User: The target is the catalytic chain of ferredoxin-thioredoxin reductase.

Target sequence: MRKFSETYAKNTDTYFCADLSITAVVIEGLAKHKDELGAPLCPCRHYEDKKAEVAAAYWNCPCVPMRERKECHCMLFLTPENDFAGDKQEISAEEIRSTTNQYV

Starting minibinder sequence: SRSLRRFRRIVRRASRITAKEWQELYPEFVRRMKELLFNERTRREATRLAEEELRELARRGKSNEVFLIHYYMIRFMLRKVLREAKQ

Computed backbone of the complex, before any changes:
Amino acid sequence: MRKFSETYAKNTDTYFCADLSITAVVIEGLAKHKDELGAPLCPCRHYEDKKAEVAAAYWNCPCVPMRERKECHCMLFLTPENDFAGDKQEISAEEIRSTTNQYV
Amino acid sequence: SRSLRRFRRIVRRASRITAKEWQELYPEFVRRMKELLFNERTRREATRLAEEELRELARRGKSNEVFLIHYYMIRFMLRKVLREAKQ
């Protein structure tokens, strides 16, 4: 999910959050959902039935709100005008690992 | 203060609501945080309330990715608000 997120940010002229810790936990949440459900269902939403949501595809990243309006509810892809956007479109595997290891 | 009461309601709900409900409140949360920057009393009280909810989100986030992600989001917004208030 890291490489997908970097590529998608670049192709859509969007940026990761100024705090890459958010980027890291969202990317890990997407990876977990891809492994467990077979699709990168948005990790920042509560679902009654995750398998039904995967089949509906609306919240599979890149979700319909992001594709249509550049509206990412996880703050993973932020337009440059967004107050929360950082200046990066890349995040290393080490940065992701460092963030997620803080919750042992 | 009506803005502080609204902010408190949103923050306290962050640990107790569905992701759908949180997504609906998120734009208002951002707007309310920005409004509270300009008053030292409301900034201090908003900070205290947010710190309480951050502790709860961290606790629940150990077993739930939605709460973990919301912990990071609220933490970032709080830190940003505090930095901007110093300027």

All structures and binding effects here are model predictions, and none is an experimental finding. What does the binder swap Q23N do?

Advisor: It is predicted to be neutral. Binder Q23, in helix 2, has no consistent target contact, and the shorter N23 only grazes the target's C44, R45 and H46. Elsewhere, binder E65 loses its salt bridge to target K50. The starting design remains the running best.

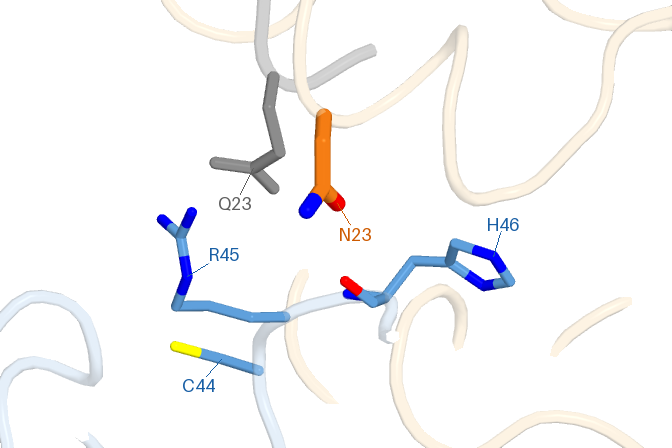
Q23N near target C44, R45 and H46, with the old binder laid onto the new pose, the old side chain gray, the new one orange and target residues blue. The close-ups each come from a single predicted structure, whose polar contacts are dashed; a bond that most other predictions lack is treated as absent in the text.

User: What about F76N in helix 4?

Advisor: This design is far less likely to bind, by the model. Binder F76 nestles among target C17, A18, D19, I22, M75 and F84, and with N76 the binder cannot be placed reliably. A small polar amide probably cannot replace the ring on this largely nonpolar patch.

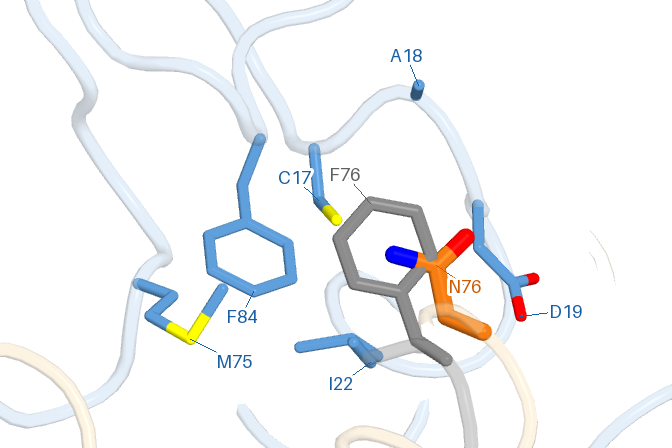
F76N with target C17, A18, D19, I22, M75 and F84.

User: How does M73G+F76M fare?

Advisor: It underperforms by a wide margin in silico. Both original binder residues touch target M75, and no dependable bound arrangement emerges after the swaps. Glycine removes a side chain and tends to loosen helices, while methionine trades a rigid ring for a flexible chain. Either or both could be responsible.

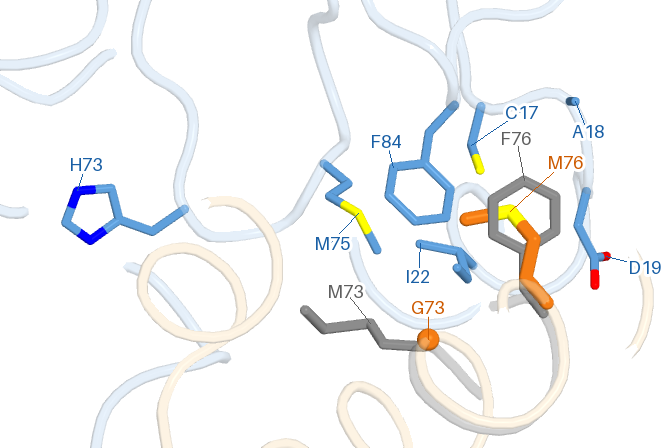
M73G+F76M with target C17, A18, D19, I22, H73, M75 and F84.

User: And R75V?

Advisor: The swap is predicted to destabilize the complex. Binder R75, in helix 4, forms a salt bridge with target D19, whereas V75 has no lasting contact. Binder Y72 also loses its packing against target T99. Valine seems to lack the reach and polarity useful here.

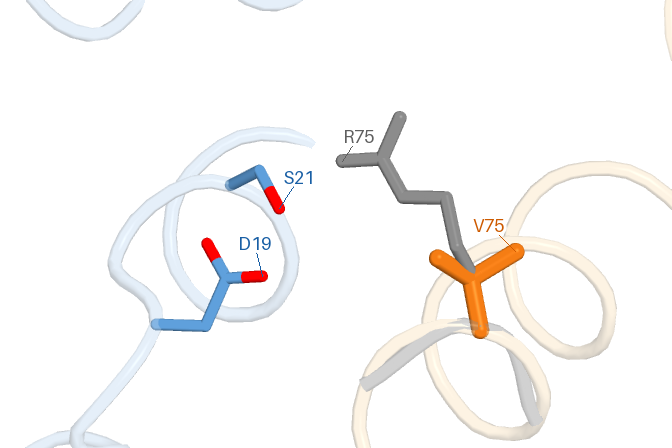
R75V with target D19 and S21.

User: What happens with I69R?

Advisor: It is predicted to be strongly deleterious. Binder I69, also in helix 4, rests against target V25, V26, P43 and C44, and the arginine design has no trustworthy docked position. That hydrophobic surface probably accommodates a long, charged side chain poorly.

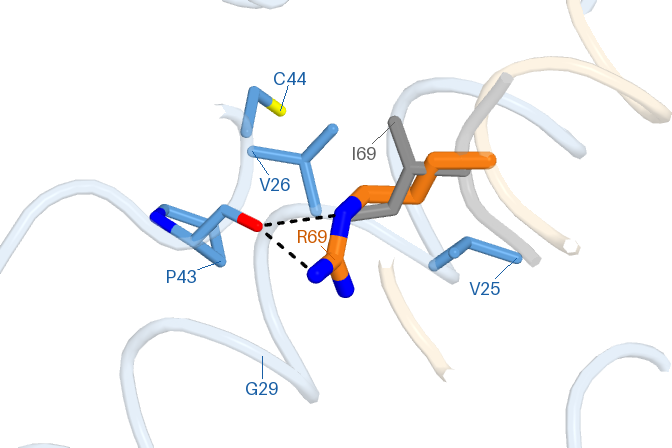
I69R with target V25, V26, G29, P43 and C44.

User: What does F76N+K80F give?

Advisor: By the model, binding becomes much less likely. Binder F76 and K80, a helical turn apart, both lean on target F84, but this design's placement is too uncertain to assign new contacts. F76N alone has a similar outcome, so a ring at position 80 apparently cannot make up for the one removed.

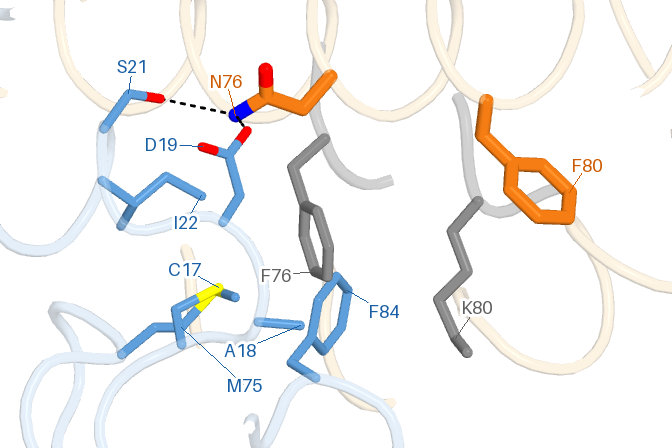
F76N+K80F with target C17, A18, D19, S21, I22, M75 and F84.

User: Back at binder position 23, how about Q23Y?

Advisor: It performs about as well as the running best in silico. Unlike the glutamine, Y23 lies against target E71 and H73, and binder A19 gains a contact with target C44. Added contacts do not necessarily improve a design, and this swap is not kept.

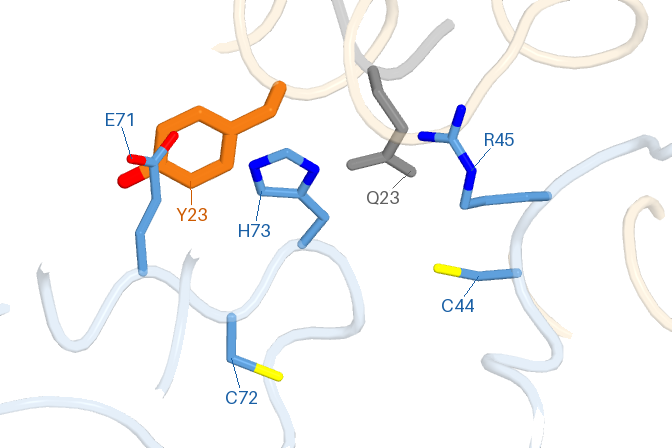
Q23Y with target C44, R45, E71, C72 and H73.

User: What is the effect of M77W in helix 4?

Advisor: The design underperforms in silico. Binder W77 touches target M75 and F84 just as the methionine does, while binder V66 loses contact with target R45. The bulky ring may shift the helix without finding new partners.

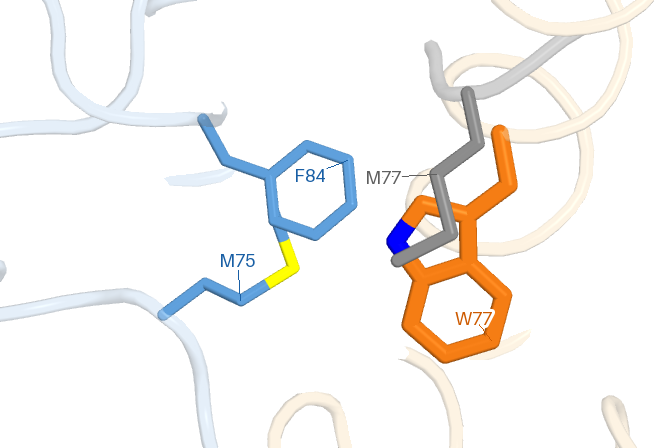
M77W with target M75 and F84.

User: And Y26D in helix 2?

Advisor: This swap is predicted to be deleterious. Binder Y26 only brushes target F84, and D26 has no persistent contact. So faint a contact explains little, though aspartate's low helix propensity might matter.

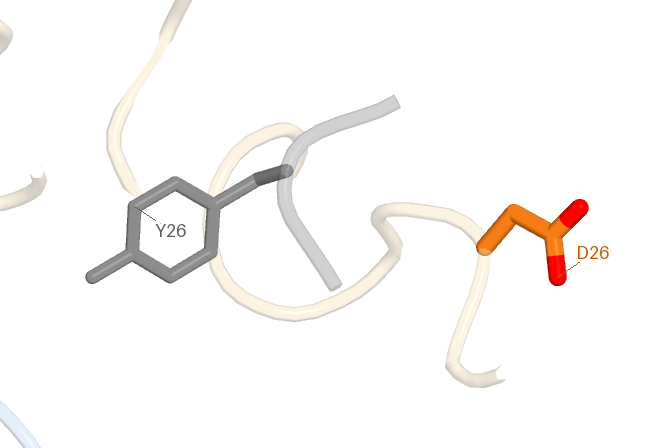
Y26D with the old binder laid onto the new pose and no target residue close enough to draw.

User: How does Y26K+L37I compare?

Advisor: It is less likely to bind than the running best, by the model. Binder K26 skims target H73 and M75 in place of the tyrosine's light touch on F84, and binder V66 loses target R45. Binder position 37, also in helix 2, has no regular target contact either way. The tyrosine may support the binder's own fold, but the effects of these swaps cannot be separated.

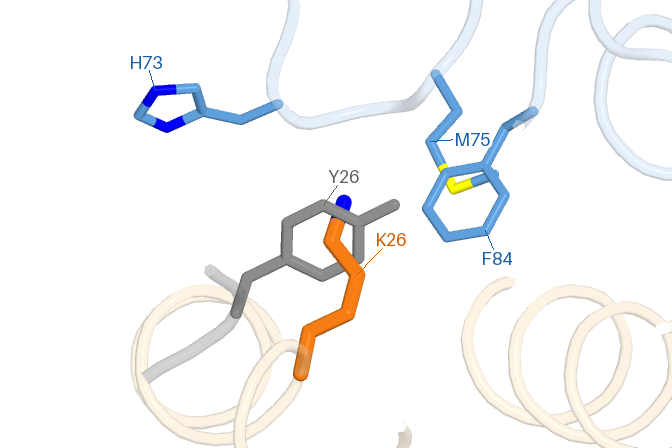
Y26K with target H73, M75 and F84.

User: What about F76W?

Advisor: It is predicted to destabilize the complex severely. The phenylalanine's packing around target I22, M75 and F84 gives way to an unreliable binder placement. Tryptophan is aromatic too, which suggests that size and shape matter at this spot.

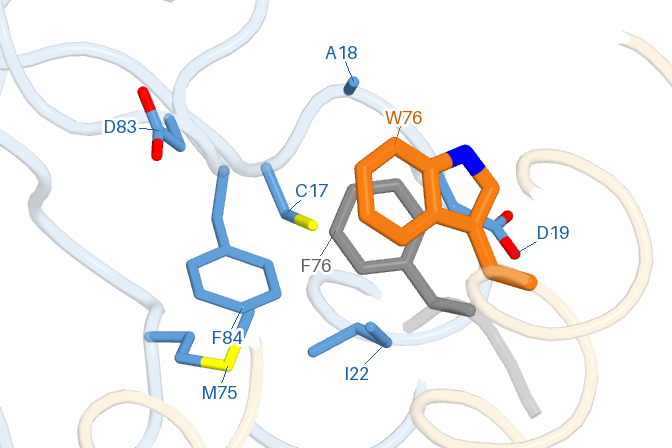
F76W with target C17, A18, D19, I22, M75, D83 and F84.

User: What does S63D in helix 3 do?

Advisor: It far outperforms the starting design in silico and becomes the running best. Neither S63 nor D63 keeps a contact with the target, so the effect looks indirect. In helix 2, binder K20 now meets target H46 and forms a salt bridge with target E48, while binder Q23 hydrogen-bonds to the backbone of target H46. Aspartate might steady the nearby start of helix 4 and adjust how the helices sit, but the contacts do not establish a mechanism.

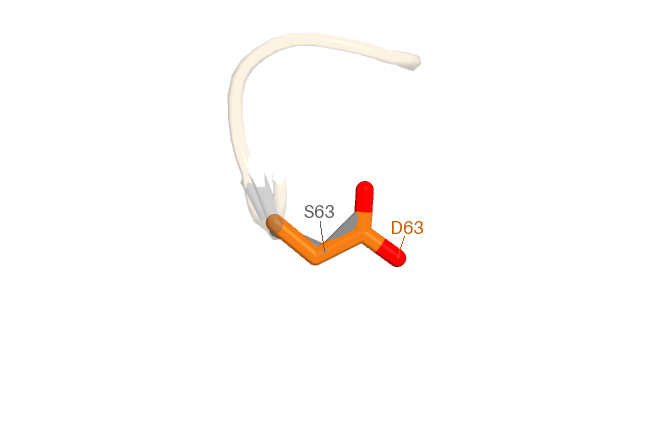
S63D, with no target residue close enough to draw.

User: With S63D carried forward, what does K80L do?

Advisor: The predicted effect is neutral, so K80 stays. In the running best, binder K80 lies along target D83 and F84 and hydrogen-bonds to the D83 backbone. L80 retains only the F84 contact, suggesting that the hydrogen bond is dispensable or that leucine's nonpolar packing offsets its loss.

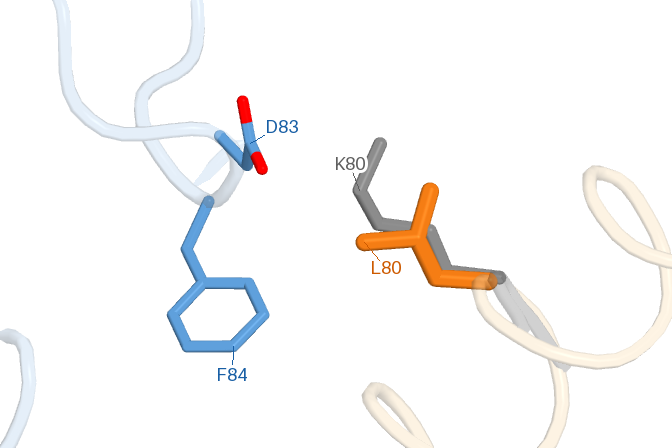
K80L with target D83 and F84.

User: And F76L?

Advisor: It underperforms the running best in silico. Binder L76 still reaches target I22 and F84 but gives up C17, A18, D19 and M75. Binder M73 also loses target I22, and binder K80 loses its hydrogen bond to target D83. Leucine is suitably hydrophobic but probably too small to cover the patch.

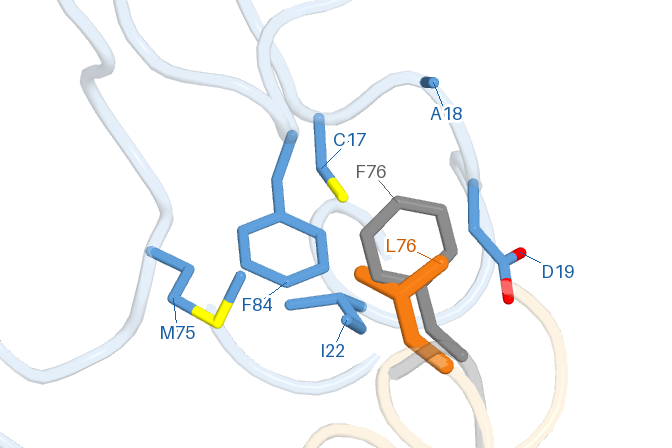
F76L with target C17, A18, D19, I22, M75 and F84.

User: How does L68R in helix 4 fare?

Advisor: It is predicted to stabilize the complex and joins S63D in the running best. Binder L68 touches target V25 and Y103, while R68 keeps V25 and forms a salt bridge with target E28. Arginine's nonpolar stem can preserve packing as its charged tip reaches the acid. That plausibly outweighs losing both the Y103 contact and binder E65's packing against target P43.

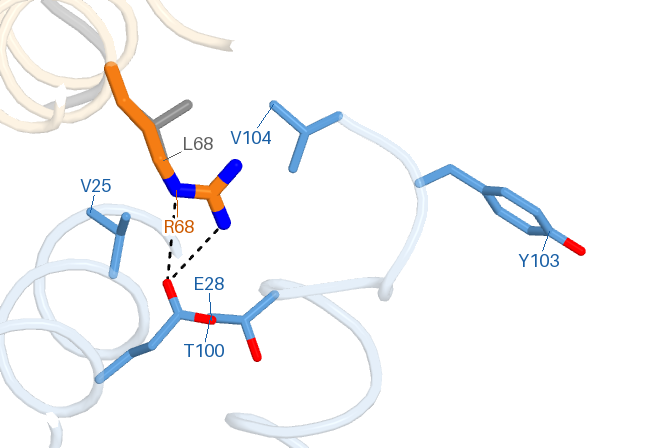
L68R with target V25, E28, T100, Y103 and V104.

User: What happens with S15D+V81W?

Advisor: The pair is predicted to be beneficial, and both swaps enter the running best. Binder V81, in helix 4, has no sustained target contact, but the larger W81 reaches target F84. Binder position 15, in a loop, does not engage the target before or after. The new aromatic contact is a plausible cause, though neither swap appears alone, so neither can take the credit.

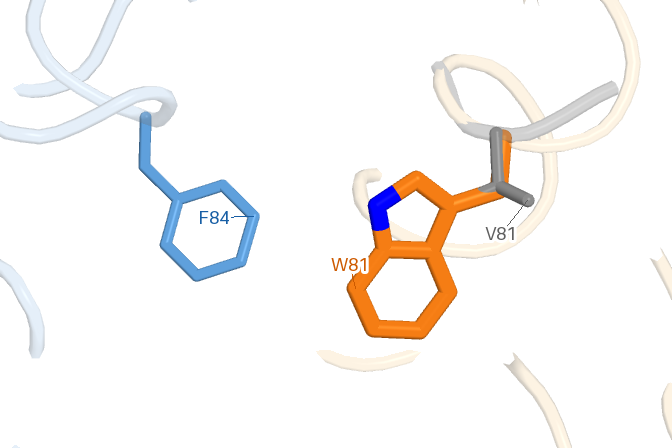
V81W with target F84.

User: What about A19Y+Q23N in helix 2?

Advisor: By the model, this design is less likely to bind, and neither swap is kept. Binder Y19 touches target H46, as A19 already does. Binder N23 also retains H46 but loses the glutamine's contact with target R45 and its hydrogen bond to the H46 backbone. Q23N is neutral in the starting design, where that bond is absent, so the shorter side chain may matter only once the bond forms. A19Y could also contribute.

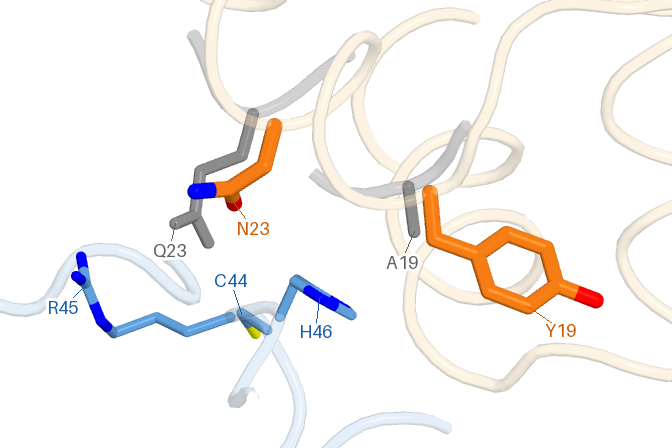
A19Y+Q23N with target C44, R45 and H46.

User: Which design is best overall?

Advisor: The one carrying S15D+S63D+L68R+V81W, which far outperforms the start in silico and has a confidently predicted interface.

Its sequence: SRSLRRFRRIVRRADRITAKEWQELYPEFVRRMKELLFNERTRREATRLAEEELRELARRGKDNEVFRIHYYMIRFMLRKWLREAKQ

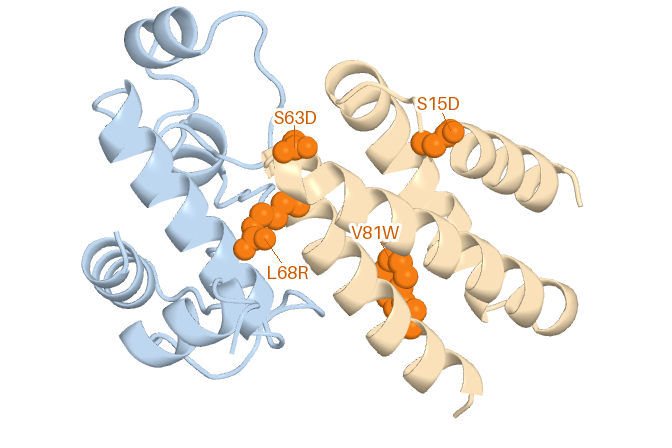
The whole final complex, with the target pale blue, the binder pale orange and side chains that differ from the start shown as orange spheres.

User: What does this target want from a binder?

Advisor: The predictions favor a hydrophobic face on binder helix 4. Phenylalanine at 76 suits the patch around target I22, M75 and F84 better than leucine, and far better than asparagine or tryptophan. Binder I69 supplies a compact nonpolar side chain for target V25, P43 and C44. Binder V66, Y72, M73 and M77 extend this face, though V66 and Y72 are never varied. Binder position 80 accepts lysine or leucine.

Around that core, the model favors polar side chains with reach. Binder R68 pairs with target E28, binder K20 with target E48, and binder E65 with target K50, while binder Q23 and H70 hydrogen-bond to the target backbone at H46 and C44, respectively. Binder R75, preferred over valine, ends up hydrogen-bonded to target S21. Binder D63 is strongly favored despite lacking a direct contact, and D15 and W81 are favored as a pair.

The predictions argue against changing binder F76, putting arginine at 69, enlarging M77 to tryptophan or replacing Y26 with aspartate.